# Reading a nanobody's interface with HPr, side chain by side chain

The target was the phosphocarrier protein HPr from Bacillota: MKKVRITLNRDEGLHARAASLFVKKASRYLSDIKIVKENNEYEAKSILGIMSLGAIQGDQITLVASGEDEEDAIYELSSFLQKNV

The starting nanobody, numbered sequentially along its chain rather than by an antibody scheme: QLQLQESGPGLVKPSETLSLTCTVSGGSISNIDYFWGWIRQPPGKGLEWIGHINANEITYYNPSLENRVTISVDTSKNQFSLKLSSVTAADTAVYYCARTPFRYGFRESDPADYRGQGTLVTVSS

Predicted structure:
């Protein structure tokens, strides 16, 4: 299991198109992937889960991946978040 | 010409907080393609990775230390810091600040591509 803490620094947040692209990327991996915000867990492969997250600029989230490809999943999703959200 | 320089007290009392700062010159800490972090070498032992952070505050800590470690960035001063709480004699080590390319920053023992000279911190009464 790998956990990475991420602060969202862009104006746009994780909603609509960014959420759809994030879910698509997360769904490529075999690992179980969750986002934790304010002690709530959200399924990273669920568009409804990610849109329900309500993550905006300044929010801190934790990306959690568990599985054989967890390291690659964490890298790609962290890279996506810092460049698009 | 990138240079990393550690600074802070060389002696810390048990149960207190170890606090170090790394000053970066010849490069910018704001570059999100790099992590900035800390490694240490206890006397007679190998290097132990502590953790790192990038300018967007993507943060990854050694799981064995994560409950005592805080790493922070200050982009206005081109500096980053380490706080290690509740220290014991086991925390005596040479502490190095380090830069790691982002693509390698999610592996367990990633090679830093740049490292400071190191500073000895002794935990003693």

None of these binders was made or assayed, so every structure and binding effect described here is a prediction.

## Binder side chains facing target Q82 and K2

The first mutant carried I32Q, in the binder's CDR1. In terms of predicted binding, it was a large step backward from the starting design. I32 had rested against Q82, on a helix of the target, and with glutamine in its place the binder could not be positioned reliably. Although Q82 ends in a polar amide, its methylene groups offer a surface for a nonpolar neighbour, and the compact, branched isoleucine may have fitted there better than a flexible, polar side chain. The starting design remained the running best.

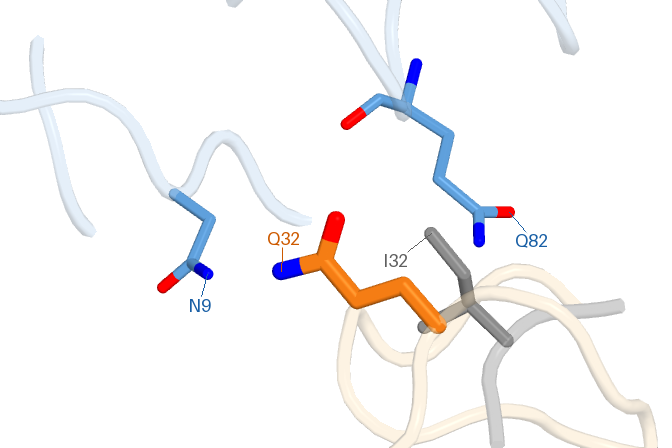
I32Q is shown with the old side chain in gray, the new one in orange, and target residues N9 and Q82 in blue. Only one of the repeated predictions is pictured each time, with dashes for its possible hydrogen bonds; a bond that most other predictions lack is treated as absent in the text.

Applied to CDR2, Y60R was predicted to be highly detrimental to binding. Y60 had formed a hydrogen bond with K2, on a target strand, whereas the mutant had no dependable binding mode. A tyrosine hydroxyl can accept a hydrogen bond from lysine, but arginine brings a positive charge of its own, so an attraction had plausibly become a repulsion. Y60 stayed.

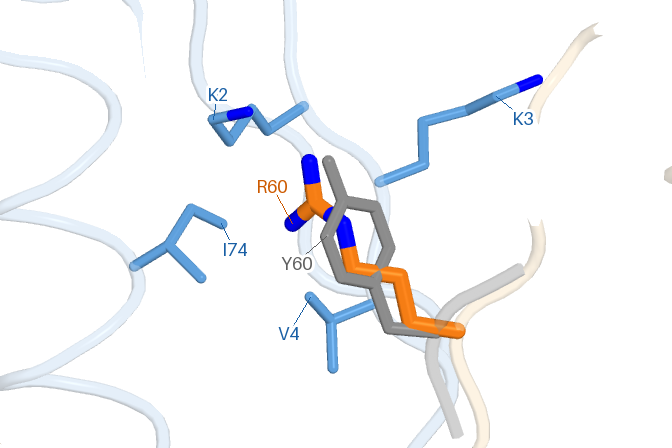
Y60R is overlaid on the earlier design's pose, beside target K2, K3, V4 and I74.

According to the prediction, E108D in CDR3 probably boosted affinity for the target. E108 had formed a salt bridge with target K2, and D108 formed the same bridge, so the contacts alone did not explain the gain. Aspartate is shorter by a methylene group and may have given up less freedom of movement in holding the lysine. This mutant became the running best.

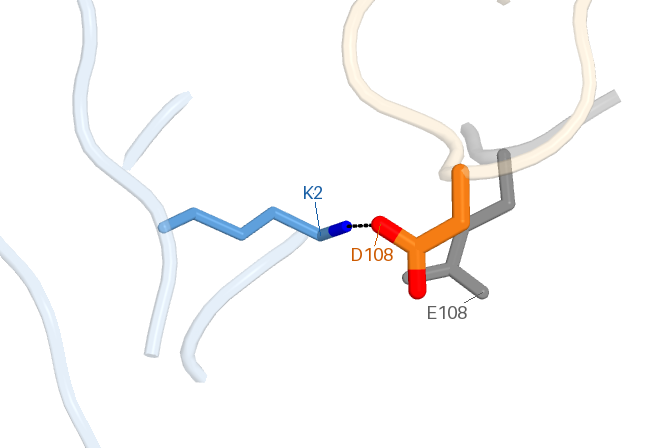
E108D is shown with target K2.

For the CDR2 mutant N56S, predicted affinity was far lower than that of the running best. N56 had made a backbone hydrogen bond with target N9, in a loop, and a hydrogen bond with target Q82. With serine, no trustworthy complex emerged. Serine is polar too, but its short hydroxyl side chain probably could not reproduce the reach and geometry of the amide. The change was dropped.

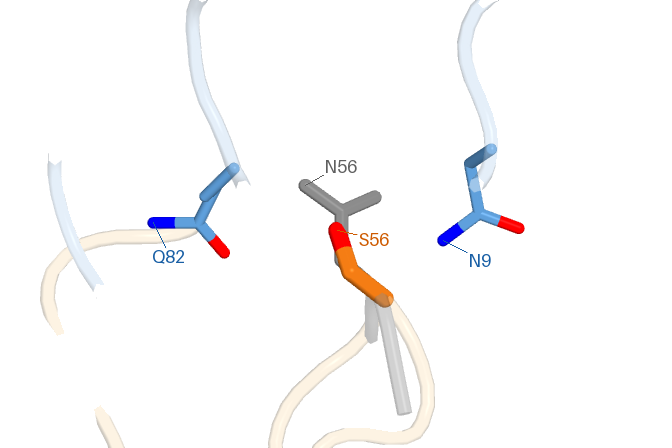
N56S is superimposed on the earlier design's pose, with target N9 and Q82.

## The target's strand around R5 and its neighbouring helix

With T59I in CDR2, the binder was expected to hold the target more strongly. Both threonine and isoleucine made a main-chain hydrogen bond to the main chain of target R5, the kind of link that joins adjacent β-strands. Nearby, binder E57 gained a similar bond with target T7, and binder Y61 came to lie against R5. Isoleucine retains threonine's β-branching, which suits an extended backbone, and its extra nonpolar bulk may have helped this stretch settle along the target. T59I joined E108D in the running best.

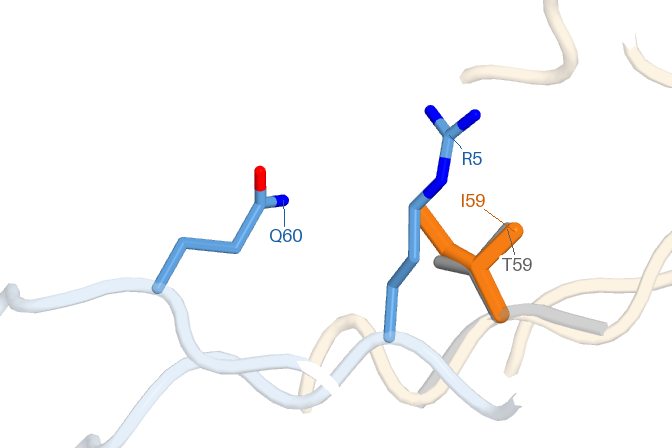
T59I is shown with target R5 and Q60.

In terms of modelled binding, I32F fell far behind the running best. The isoleucine's contact with target Q82 gave way to an uncertain placement of the binder. Since polar glutamine and nonpolar phenylalanine had both fared badly, hydrophobicity alone seemed insufficient at this CDR1 position, and size or shape probably mattered too. I32 was retained.

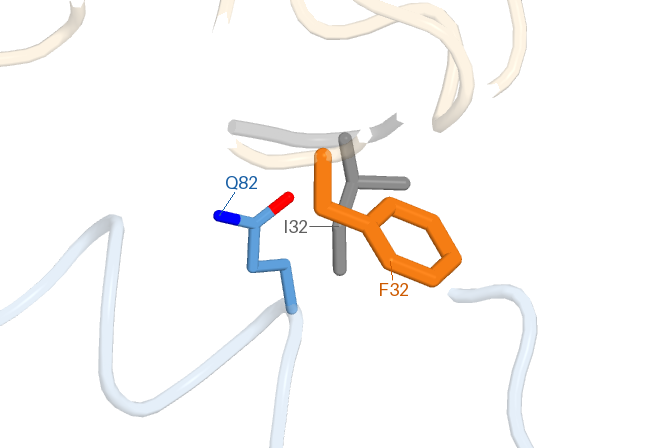
I32F is laid over the earlier design's pose, next to target Q82.

## CDR3 and the target surface around E71 and Y75

Introduced into CDR3, R103W was predicted to harm binding severely. R103 had leaned on the ring of target Y75, and tryptophan did so as well, but binder R107 lost its packing against target E71. The rigid indole may have shifted the loop where a flexible arginine could adapt. A change can thus preserve its own contact while disturbing a neighbour's. The running best kept R103.

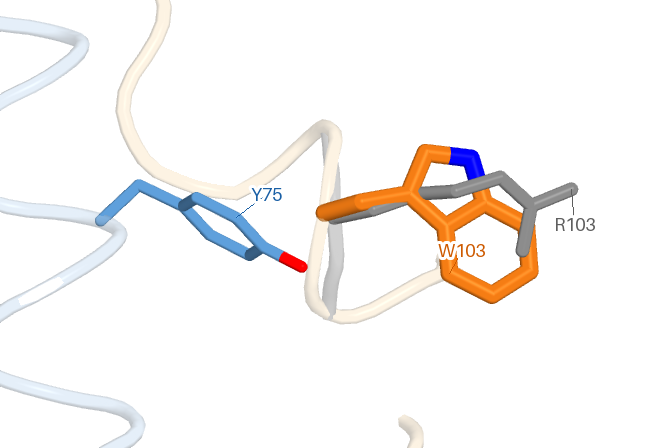
R103W is shown with target Y75.

By the calculations, F106W probably lowered affinity a great deal. In the running best, F106 of CDR3 nestled among V4 on the target's strand and I74, Y75 and S78 on its helix, while making a backbone hydrogen bond with target K2. The tryptophan mutant found no convincing seat on the target. This largely nonpolar site accommodated a phenyl ring and may have lacked room for an indole, and the change was discarded.

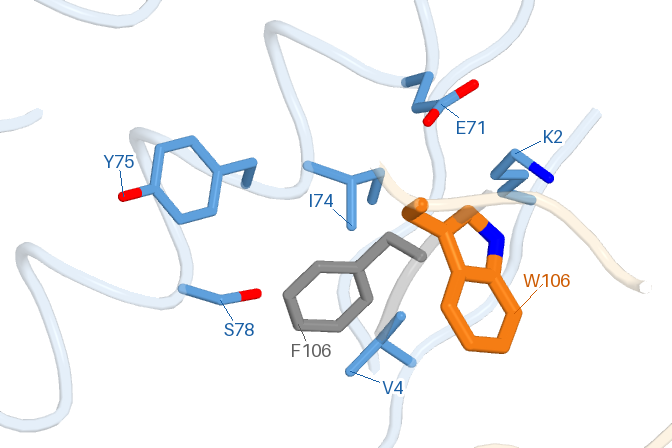
F106W is overlaid on the earlier design's pose, among target K2, V4, E71, I74, Y75 and S78.

The next mutant combined S109G and P111N in CDR3, and its computed affinity was higher than that of the running best. Neither position touched the target consistently, before or after, so direct contacts offered no explanation. Adding glycine and removing proline both widen the range of backbone conformations, which might have let the loop present its other residues more comfortably. The changes were never tested apart, so neither could be given the credit. Both were carried forward.

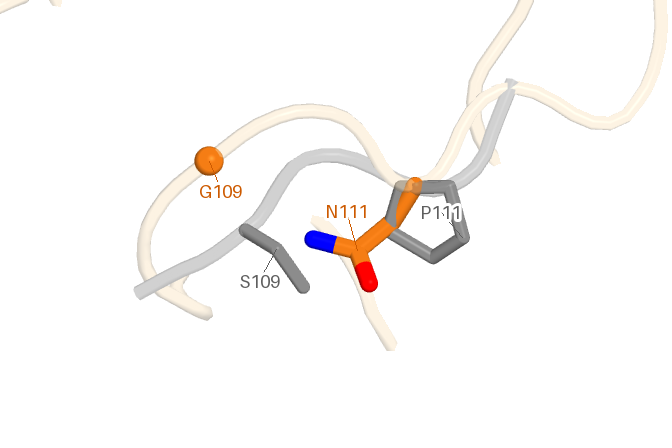
S109G and P111N are shown, with no target residue near enough to be drawn.

With R107F, the binder was expected to bind much less strongly. In the running best, this CDR3 arginine both lay against target E71 and formed a salt bridge with it. Phenylalanine left the arrangement of the complex unresolved. An aromatic ring offers packing surface but no positive charge, which probably made it a poor partner for this acidic part of the helix. R107 stayed.

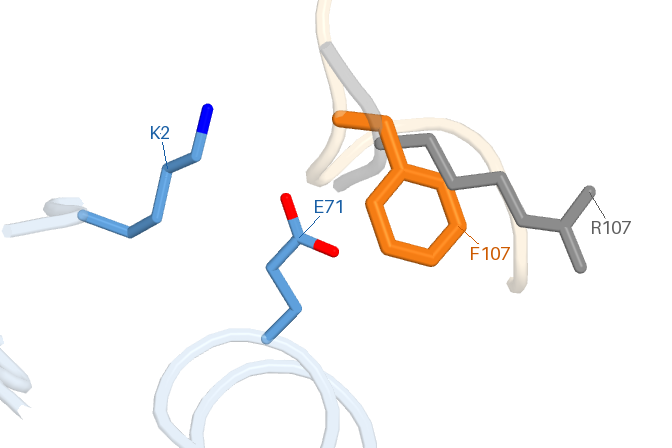
R107F is shown with target K2 and E71.

## CDR1 and CDR2 across the helix and strand

In terms of predicted binding, I32Y together with Y60R was a major setback from the running best. Binder I32 had touched target Q82, while binder Y60 had hydrogen-bonded to target K2 and packed against V4. No reliable geometry was obtained for the double mutant. Y60R had already been very damaging alone, so the effect of tyrosine at position 32 could not be separated out. Neither change was kept.

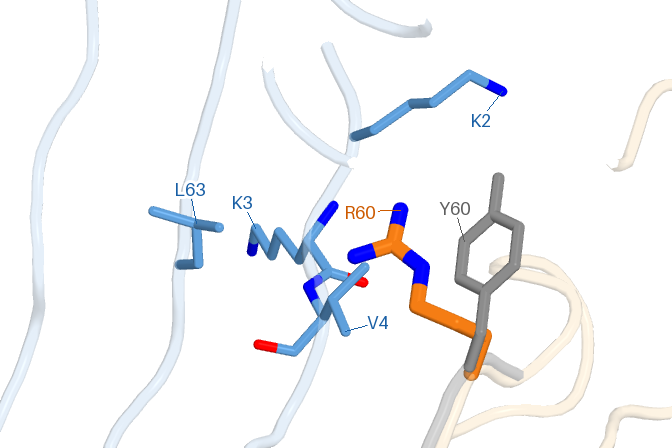
Y60R is superimposed on the earlier design's pose, with target K2, K3, V4 and L63.

Applied together, I32H and Y61D were predicted to be strongly detrimental to binding. Binder I32 and Y61 had rested on target Q82 and R5 respectively, and the mutant could not be placed with any certainty. The earlier changes at position 32 cast suspicion on the histidine, but this mutant alone could not apportion the loss. The running best was unchanged.

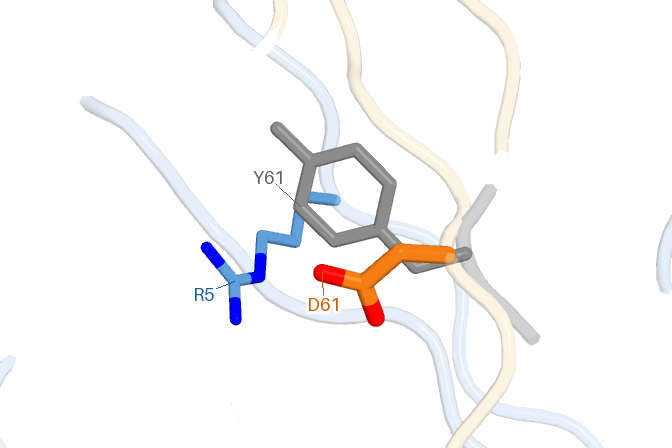
Y61D is laid over the earlier design's pose, beside target R5.

## The margins of the CDR3 and CDR2 contacts

As modelled, G105V in CDR3 probably raised affinity. Neither glycine nor valine made a lasting contact with the target, but the interface shifted elsewhere. Binder E66, in the framework, gained a salt bridge with target K3, and binder D108 gained a backbone hydrogen bond with target E71, although their negative charges also came close. Meanwhile, binder E57 lost its hydrogen bonds to target T7, and binder F106 lost its packing on target S78.

Valine restricts the backbone much more than glycine does, so it may have steadied the loop in a slightly different position. The mixed gains and losses did not point to a single cause. G105V was added to the running best.

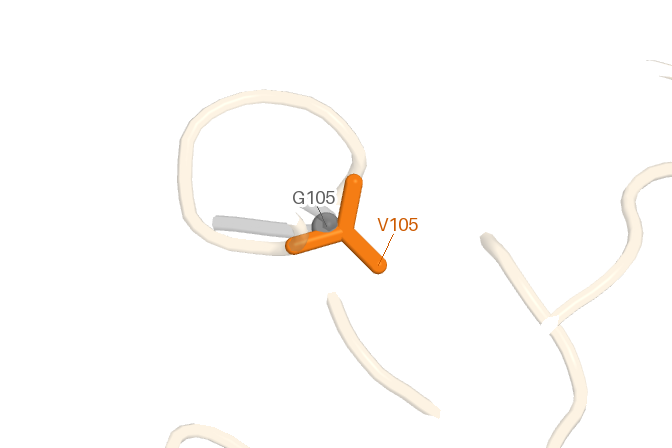
G105V is shown, with no target residue close enough to appear.

The predicted affinity of the CDR2 mutant E57R seemed about the same as that of the running best. By this stage, E57 only grazed target R5, I6 and T7. Arginine settled against T7, and binder R107 regained a salt bridge with target E71, without any clear net benefit. Tolerance of a full charge reversal suggested that little depended on this side chain's charge. E57 was left in place.

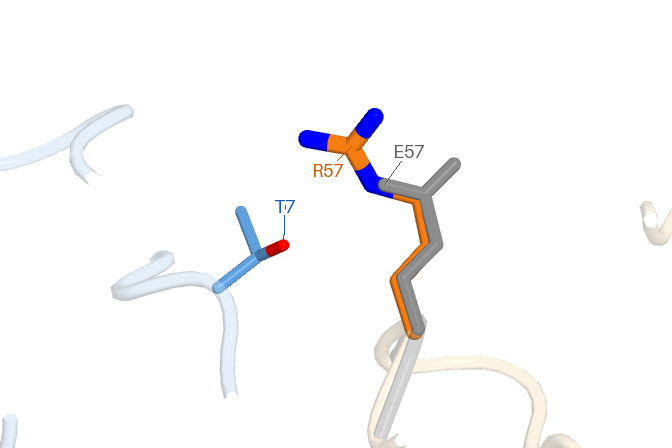
E57R is shown with target T7.

With Y61D alone, the binder was expected to bind about as strongly as before. Y61 had packed against target R5, whereas aspartate formed a salt bridge with it, and binder I59 picked up packing on the same arginine. One way of engaging R5 had apparently been traded for another of similar value. This also pointed to I32H as the likelier cause of the loss when the two were combined, although that mutant had lacked G105V. The running best kept Y61.

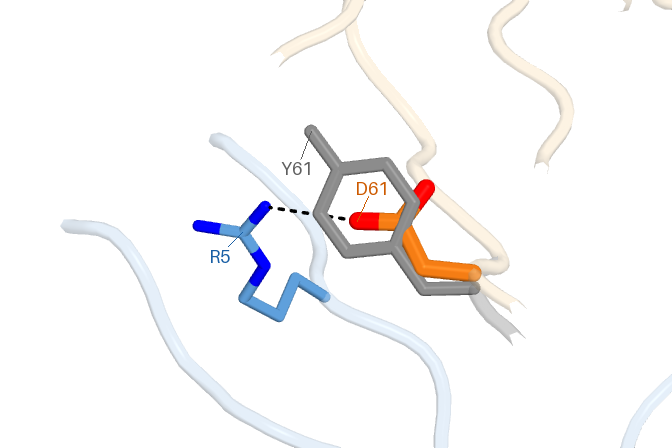
Y61D is shown with target R5.

## Nonpolar side chains along the target's helix and strand

In terms of computed binding, F106L was a long step backward from the running best. Leucine preserved the backbone hydrogen bond with target K2 and the contact with I74, but it lost V4 and Y75 and touched E71 instead. Target E71 in turn lost its packing with binder R107 and its backbone hydrogen bond with binder D108. With both smaller leucine and larger tryptophan faring badly, the site appeared to favor the particular size and shape of phenylalanine, which spanned strand and helix. F106 was retained.

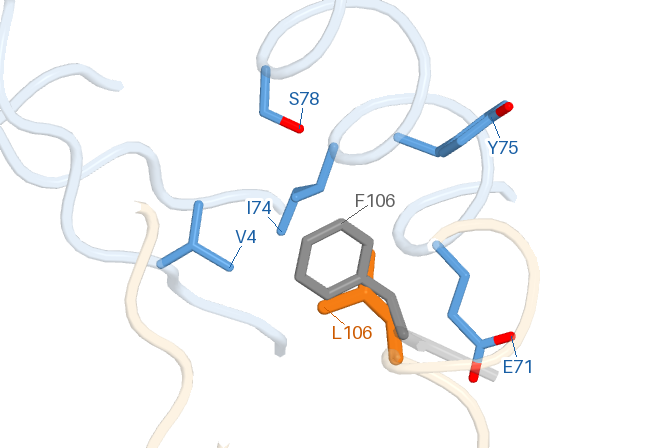
F106L is shown among target V4, E71, I74, Y75 and S78.

Made in CDR3, F102W was predicted to be detrimental to binding. F102 had lain along target Y75, S78 and S79. Tryptophan kept those contacts, reached target Q82 and added a hydrogen bond to S78, so the contacts did not account for the decline. The larger ring may have carried a cost in strain or desolvation, a reminder that extra contacts need not mean better predicted binding. The change was not adopted.

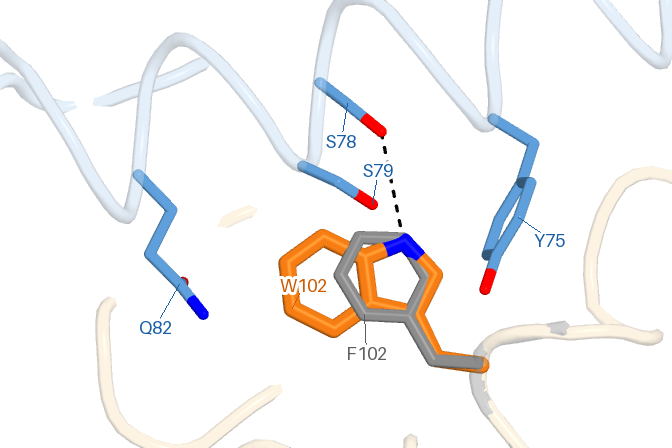
F102W is shown with target Y75, S78, S79 and Q82.

According to the prediction, I58D in CDR2 probably cut affinity sharply. I58 had fitted against target I6 on the strand and Q82 on the helix, and the aspartate mutant had no well-defined place on the target. A carboxylate here would remove nonpolar packing and probably have to shed water without a compensating positive partner. I58 stayed.

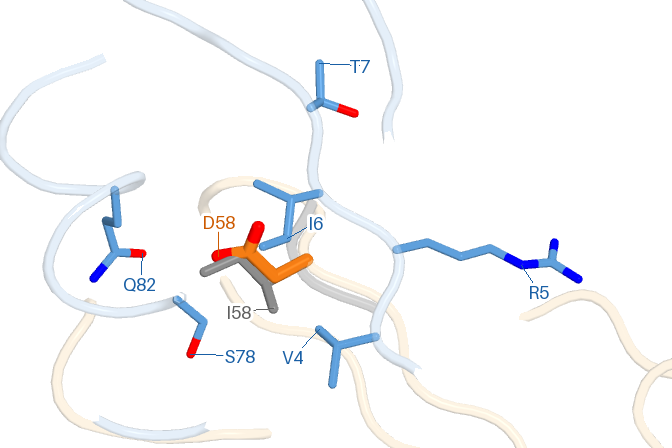
I58D is overlaid on the earlier design's pose, with target V4, R5, I6, T7, S78 and Q82.

For the mutant combining F106L and R107S, modelled affinity was far below that of the running best. Leucine again kept the backbone bond with target K2 and touched E71 and I74, while giving up V4 and Y75. Binder R107 had packed against target E71 and formed a salt bridge with D72, but serine merely brushed E71. Binder F102 also lost contact with target S78, and binder D108 lost its backbone bond with E71. Because F106L had been very damaging alone, serine's share of the loss was unclear. Both changes were set aside.

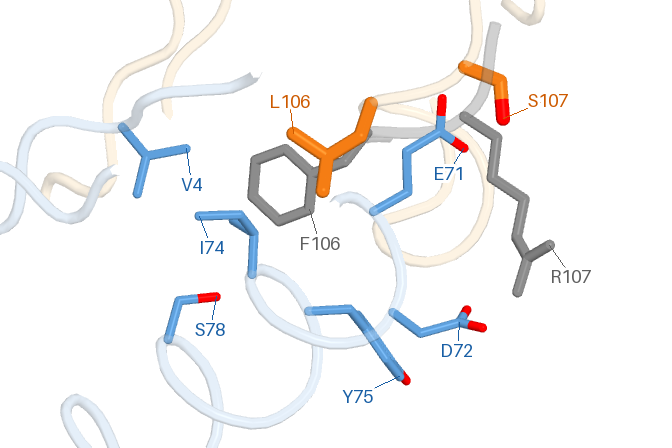
F106L and R107S are shown with target V4, E71, D72, I74, Y75 and S78.

## The interface as a whole

The best design overall carried T59I, G105V, E108D, S109G and P111N. Its predicted binding was far better than that of the starting design, and its interface was modelled with confidence.

Its sequence was: QLQLQESGPGLVKPSETLSLTCTVSGGSISNIDYFWGWIRQPPGKGLEWIGHINANEIIYYNPSLENRVTISVDTSKNQFSLKLSSVTAADTAVYYCARTPFRYVFRDGDNADYRGQGTLVTVSS

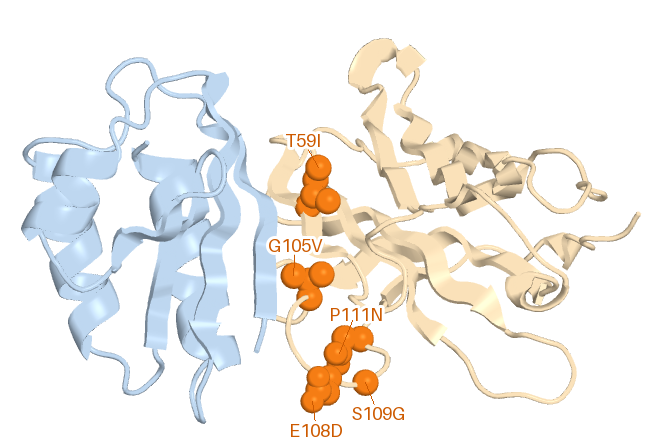
The whole final complex is shown with the target in pale blue, the binder in pale orange, and side chains that differ from the start as orange spheres.

Along the target's strand, the predictions favored a CDR2 that paired backbone to backbone with R5, with isoleucine preferred to threonine at binder position 59. On either side, they favored nonpolar I58 against target I6 and Q82, and the ring and hydroxyl of Y60 against target V4 and K2. Around target Q82, they favored the binder's compact, branched I32 and the amide of N56. Binder N54 also hydrogen-bonded to Q82 but was never varied.

In CDR3, the predictions favored phenylalanine at 106, between target V4, I74 and Y75, and at 102, along the helix. They also favored arginine at 103 against target Y75, arginine at 107 beside the acidic target E71 and D72, and a short acidic side chain at 108 for target K2. Further predicted gains came from loop positions without steady target contacts, through V105 and the pair G109 and N111, while binder positions 57 and 61 each tolerated a change in charge.

The changes to avoid, by these predictions, were tryptophan at binder positions 102, 103 or 106, leucine at 106, phenylalanine at 107, serine at 56, a negative charge at 58, a positive charge at 60, and polar or aromatic replacements for I32.